# Mutational analysis of a minibinder for a ribonuclease P protein

The target is the ribonuclease P protein component from Calditrichota.

Target sequence: MSSKKFALPRKKILKRAAEIQAVFDAGIKRSGKYLTLFLKPESVGHEKFAVFINRRVGKAVQRNRMKRLIREIYRLHPDWFRGYSVIIYIKRFRDDYHYLEREVHQLLSRQA

Starting minibinder sequence: NNKSRDEREEEFYGLHIEVYELIDAGSETPLEEFSDAVSVFFNYVLENRDLVGTAAPIIPVLFKRLAKLGNKELAEIFKKGHEEYIKKVNQ

Predicted structure:
């Protein structure tokens, strides 16, 4: 399978219910103003990612835009997420890549 | 409803997280607000029966989080909502 067809390979996406359940079950949560991160320690090379969004955030176009920004942050910073599978939850609208990038980094740097 | 299964699954996980965060707020959570969020969470699955399999592994996560917190009033609200859900989902 050619990895050039997608921005994130399917292997990096949390899609299976059991995998998503396992991240929430790990119980590591870090909350910011616009984002909440759920983390699960993971073997290096097996880290996975998902983004979910509060359905009350903006309109559909705005929600898709926010999810796209979060996926781009994940793609461009592989070292930030090393050793963790992560779910990023968007709870407020902020169409500002650099603000969101800083919030993700700050939340990853905190001890719970 | 015009939403795809993927979109409805995403909304389900959003509702899960909303309940999860109200549990974490513990005694700060108004009981009526929690009861409403629990009702919305379970009714969403009842209205979207193709998500029953998706919800099955998530429901125990919420029970486990409630047990860790130790708040009896929130735990009882969720337990009653789950019991009503089980009755209806088996219809």

All structures and binding outcomes described here come from computational predictions of the complex, not from measurements.

## 1. N90S

N90S is predicted to leave binding essentially unchanged. Neither asparagine nor serine at this helix 4 position keeps a lasting contact with the target, which probably explains the indifference. The starting design remains the baseline.

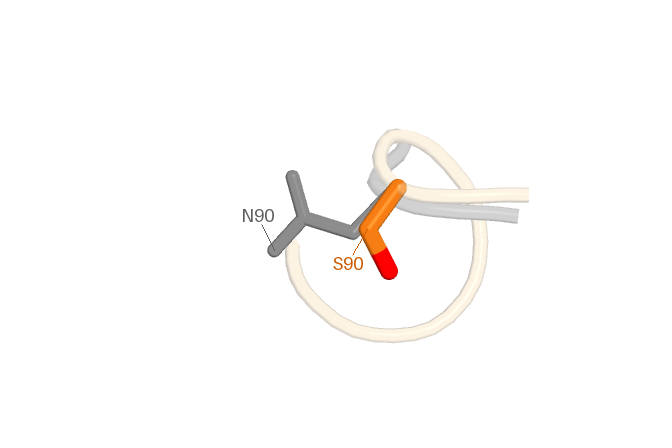
N90S, with the old side chain in gray and the new one in orange; target residues, blue in the close-ups, are too distant to appear here. Throughout, dashed lines are the polar contacts of just the one model drawn; the discussion ignores those that don't recur across predictions.

## 2. E10W

The E10W candidate underperforms the baseline in silico. Binder Glu10, in helix 1, rests against target Phe52 and forms a salt bridge with target Lys67. Tryptophan still meets Phe52 and reaches target Leu14 and Ala50, but the salt bridge disappears and the binder shifts on the target. Added nonpolar contact apparently cannot replace the charge pair.

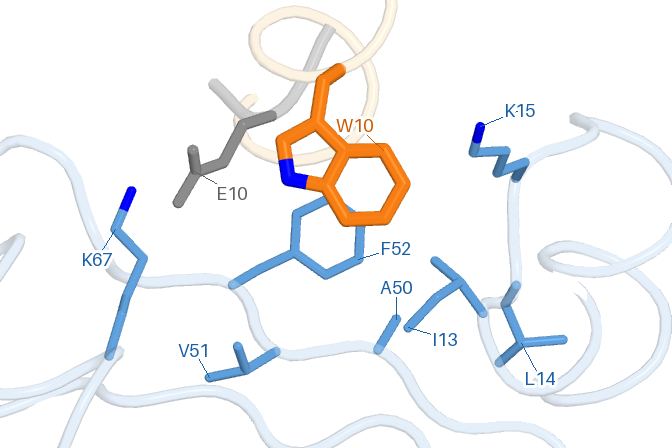
E10W among target residues including Leu14, Ala50, Phe52 and Lys67.

## 3. E18R

E18R is predicted to diminish binding. In helix 1, binder Glu18 hydrogen-bonds to target Asn54 and pairs with target Arg56. Arginine gives up these interactions and brings its own positive charge close to Arg56, so attraction probably turns into repulsion.

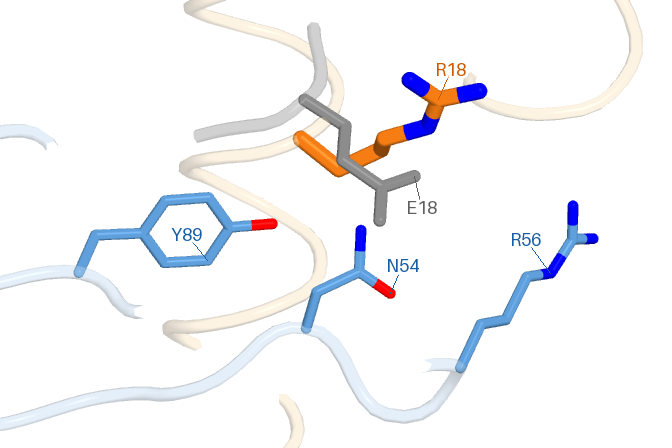
E18R beside target Asn54, Arg56 and Tyr89.

## 4. E10D

With E10D, the candidate performs on a par with the baseline in silico, and the mutation is not retained. Aspartate is a methylene shorter than glutamate, yet preserves the packing against target Phe52 and the salt bridge to target Lys67. Set beside E10W, this suggests that the negative charge matters more than its exact reach.

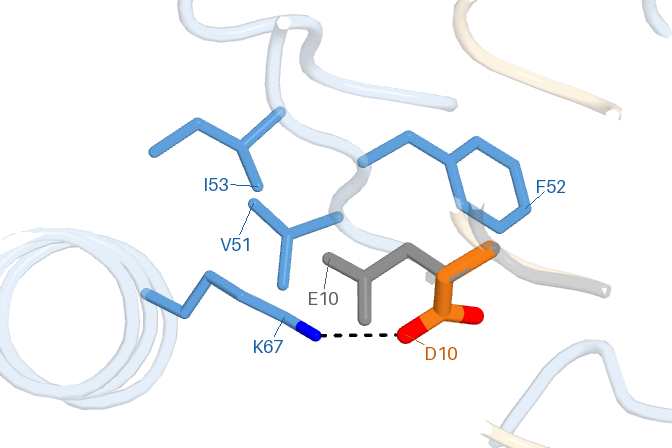
E10D with target Val51, Phe52, Ile53 and Lys67.

## 5. K64M

The helix 3 mutation K64M is predicted to diminish binding. Binder Lys64 lies against target Asp25 and forms a salt bridge with it, whereas methionine, similarly long but uncharged, finds no stable partner. Salt bridges also rearrange elsewhere, but losing the attraction to Asp25 is the simplest explanation.

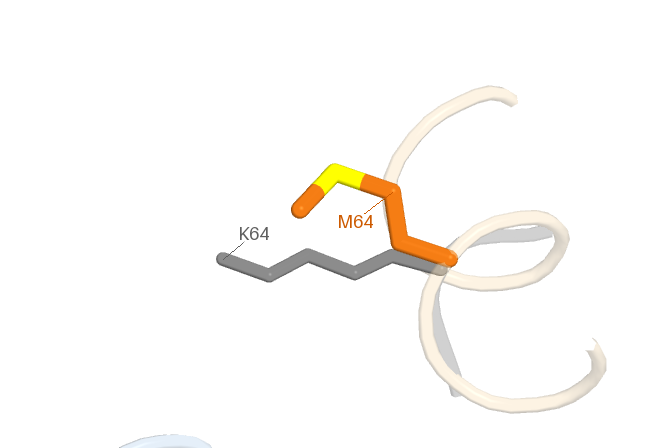
K64M, with the old binder superimposed on the new pose and no target residue near enough to draw.

## 6. G14L

G14L underperforms the baseline by a wide margin in silico. Binder Gly14, in helix 1, only grazes target Tyr89, while leucine presses against target Phe52, Ile53 and Tyr89. Meanwhile, binder Glu18 loses its hydrogen bond to target Asn54, and binder Tyr20 and Ile58 lose interactions with target Phe24. The added bulk may prevent the helix from settling closely against the target.

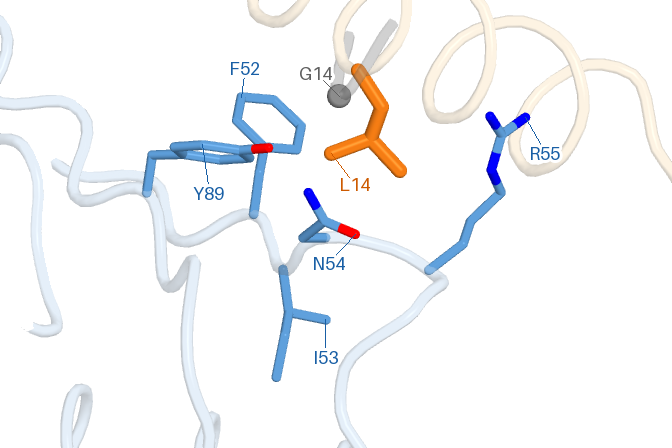
G14L facing target Phe52, Ile53, Asn54, Arg55 and Tyr89.

## 7. I58L

I58L is predicted to boost binding, and this candidate becomes the baseline. In helix 3, binder Ile58 touches target Gln21 and Phe24; leucine, which branches farther from the backbone, retains only Gln21. These local contacts do not explain the gain.

Farther away, binder Glu18 acquires a salt bridge to target Arg55, and binder Asp36 in helix 2 pairs with target Arg55 and Arg56. Other interactions lapse, including the hydrogen bond from binder Glu18 to target Asn54. The new shape may allow a fit that better engages the target's arginines.

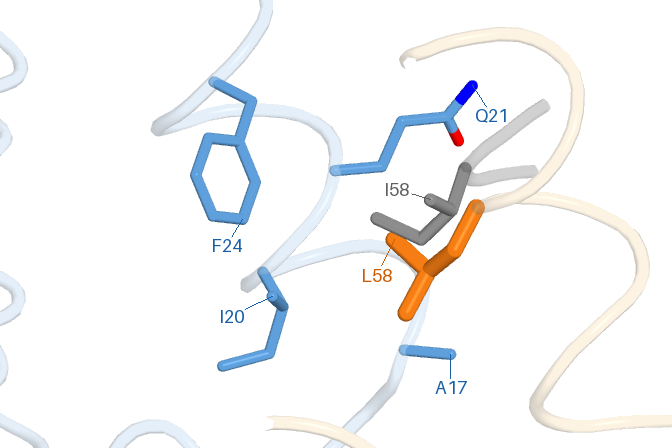
I58L alongside target Ala17, Ile20, Gln21 and Phe24.

## 8. V40W

Predicted binding holds steady with V40W, so the baseline is unchanged. Binder Val40, in helix 2, sits against target Arg55, as does the tryptophan that replaces it. An indole ring can interact favorably with arginine, but here it seems to be accommodated without any clear benefit.

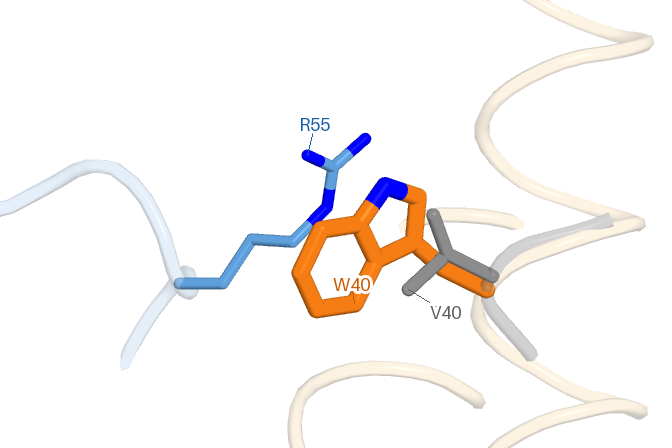
V40W next to target Arg55.

## 9. E9Y

In silico, E9Y underperforms the baseline. In this comparison, glutamate and tyrosine alike make only glancing contact from helix 1 with target Lys15, so the local contacts offer little explanation. The losses appear in helix 3, where binder Pro57 lets go of target Ala17 and its backbone hydrogen bond to target Gln21, and binder Lys64 no longer pairs with target Asp25. Removing an acid near a basic loop may affect the fit indirectly.

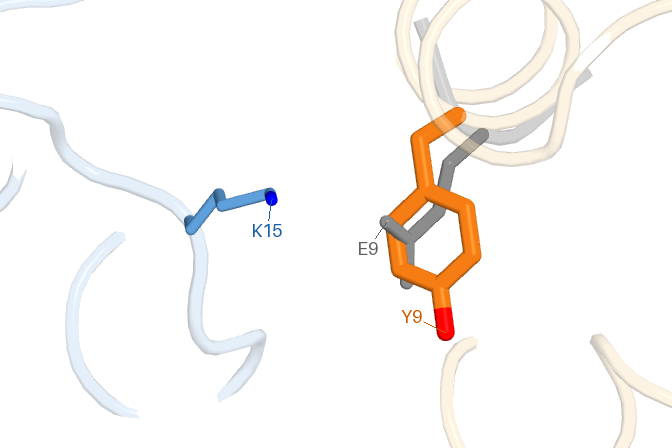
E9Y near target Lys15.

## 10. G14H

G14H is predicted to diminish binding. Where binder Gly14 skims target Phe52, Ile53 and Tyr89, histidine leans on target Asn54 and hydrogen-bonds to Tyr89. Although further contacts form elsewhere, binder Ile17 parts from target Phe52, and binder Leu15 and Glu18 lose interactions with target Arg55. With a polar side chain now faring poorly as well as a nonpolar one, the likely problem at this position is size.

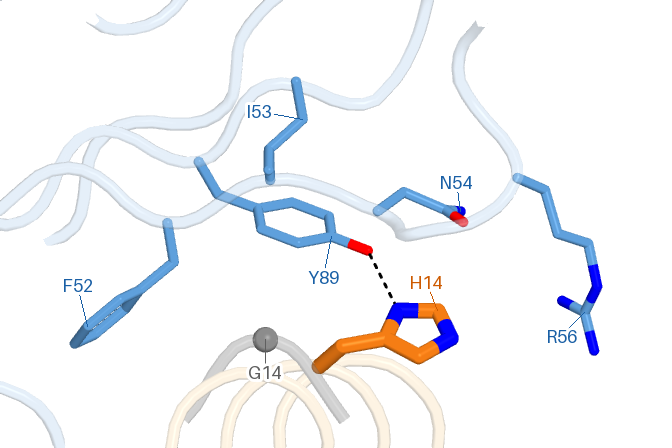
G14H with target Phe52, Ile53, Asn54, Arg56 and Tyr89.

## 11. E21Y

The E21Y candidate severely underperforms in silico. Binder Glu21, in helix 1, forms a salt bridge with target Lys29, hydrogen-bonds to target Thr36 and rests against target Tyr89. Tyrosine exchanges this network for a hydrogen bond to target Lys91. The rest of the interface is undisturbed, which points to the lost glutamate interactions as the cause.

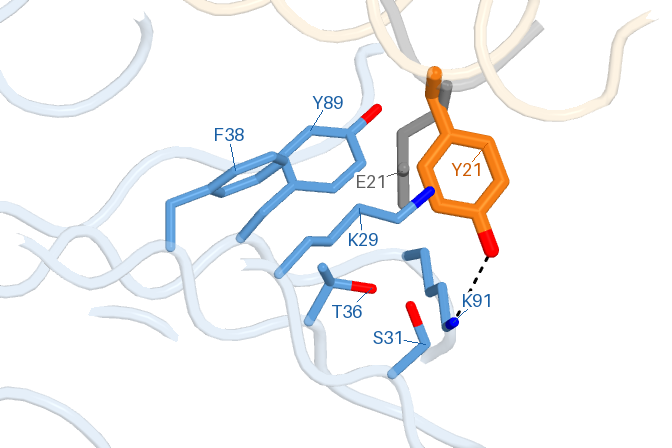
E21Y among target residues including Lys29, Thr36, Tyr89 and Lys91.

## 12. E18F

Introducing E18F is predicted to diminish binding. Binder Glu18 pairs with target Arg55 and Arg56 in the baseline, whereas phenylalanine merely brushes target Asn54, Arg56 and Tyr89. In helix 2, binder Asp36 also loses its salt bridges to the arginines, and binder Val40 separates from target Arg55. Together with E18R, this suggests that the basic loop needs an acidic partner here, and that avoiding positive charge is not enough.

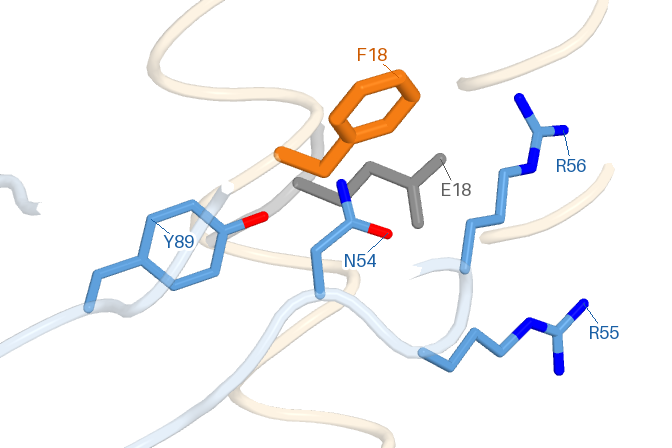
E18F beside target Asn54, Arg55, Arg56 and Tyr89.

## 13. E10R

E10R underperforms the baseline in silico. At this stage, binder Glu10 forms salt bridges with target Lys67 and Arg71. Arginine lies against target Phe52 but places a positive charge near Lys67, where it is probably repelled. Of the replacements tryptophan, aspartate and arginine, only the acidic one maintains predicted binding.

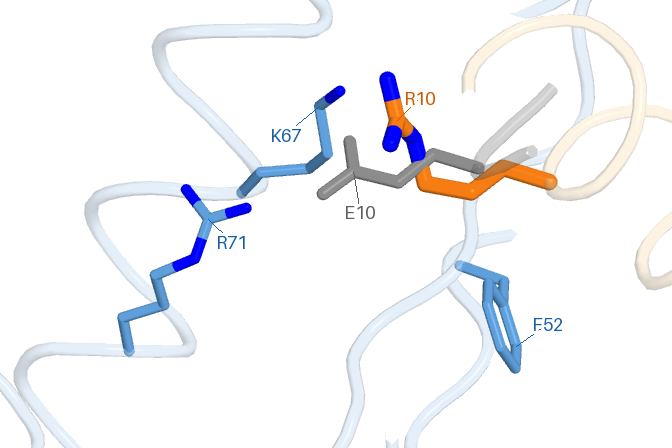
E10R with target Phe52, Lys67 and Arg71.

## 14. E21K

The charge reversal E21K is predicted to diminish binding. Lysine forfeits the contacts of binder Glu21 with target Lys29, Thr36 and Tyr89, and sits near the like-charged target Lys91. Binder Asp36 also disengages from target Arg55 and Arg56. As with tyrosine, the probable cost is the missing carboxylate at a site flanked by lysines.

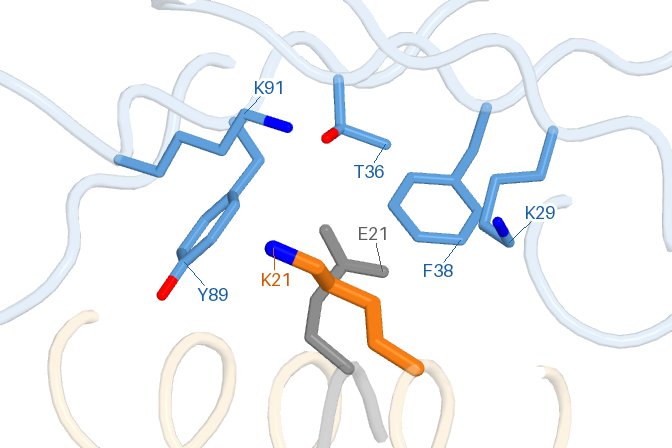
E21K facing target Lys29, Thr36, Phe38, Tyr89 and Lys91.

## 15. H16F

The H16F candidate outperforms the baseline in silico and replaces it, carrying I58L forward as well. Binder His16, in helix 1, sits against target Phe24, and phenylalanine keeps the same partner. Its wholly nonpolar ring plausibly suits this aromatic surface better than a polar imidazole, which is costlier to remove from water. Nearby, binder Tyr13 gains contact with target Ala17, while binder Val61 loses touch with target Phe24.

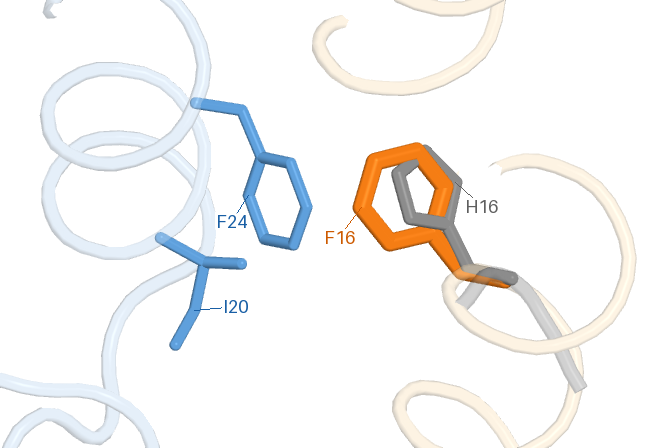
H16F next to target Ile20 and Phe24.

## 16. E21Y

On the H16F/I58L baseline, E21Y is again predicted to diminish binding. Tyrosine now lies against target Tyr89 and Lys91, but lacks the salt bridge to target Lys29 and the hydrogen bond to target Thr36 that binder Glu21 provides. Ring packing appears to be a poor substitute for these polar interactions, and glutamate is kept.

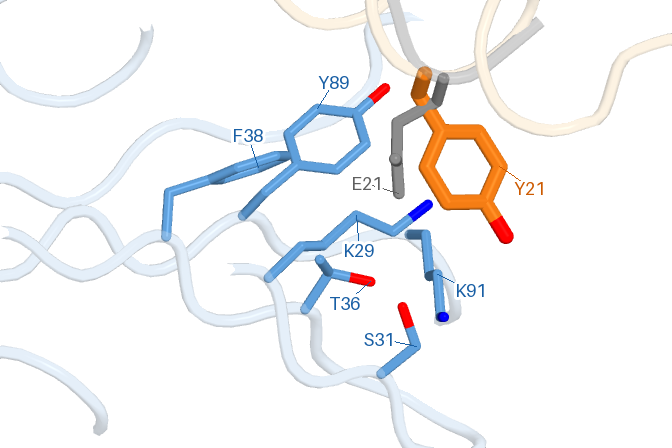
E21Y with target Lys29, Ser31, Thr36, Phe38, Tyr89 and Lys91.

## Final design and target preferences

The best design is H16F/I58L. It far outperforms the starting design in silico, and its interface is predicted with confidence.

Final sequence: NNKSRDEREEEFYGLFIEVYELIDAGSETPLEEFSDAVSVFFNYVLENRDLVGTAAPLIPVLFKRLAKLGNKELAEIFKKGHEEYIKKVNQ

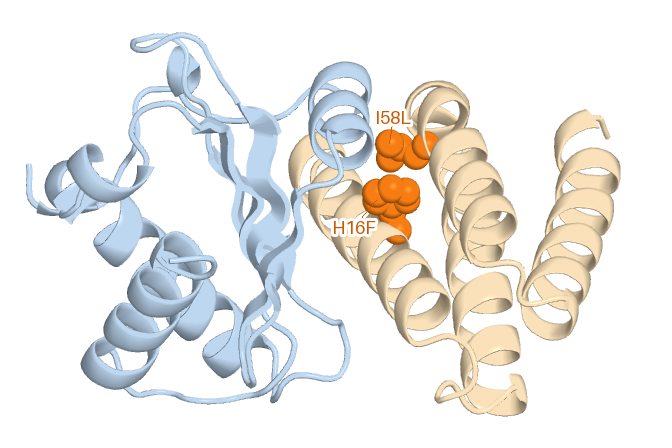
The final complex, with the target in pale blue, the binder in pale orange and the H16F/I58L side chains as orange spheres.

The predictions favor a binder that presents acids to the target's basic patches, chiefly from helix 1. Position 10 calls for glutamate or aspartate opposite target Lys67 and Arg71. Binder Glu18 suits the target loop bearing Arg55 and Arg56, supported by binder Asp36, and binder Glu21 suits target Lys29 and Thr36. The polarity reverses at target Asp25, where binder Lys64 is preferred to neutral methionine.

Between these charged sites, the models favor nonpolar packing, with binder Phe16 against target Phe24 and binder Leu58 against target Ile20 and Gln21. Binder Tyr13, Ile17 and Tyr20 together cover the target's aromatic Phe24, Phe38, Phe52 and Tyr89, although no mutation tests their contribution. Binder position 14 fares best as glycine, probably because the helix has little room there.

The changes to avoid, on this computed evidence, are bulk at binder position 14, tyrosine at position 9, and loss or reversal of the paired charges at positions 10, 18, 21 and 64. The predicted gains come from modest changes in shape or polarity at packing positions, with the charged residues left in place.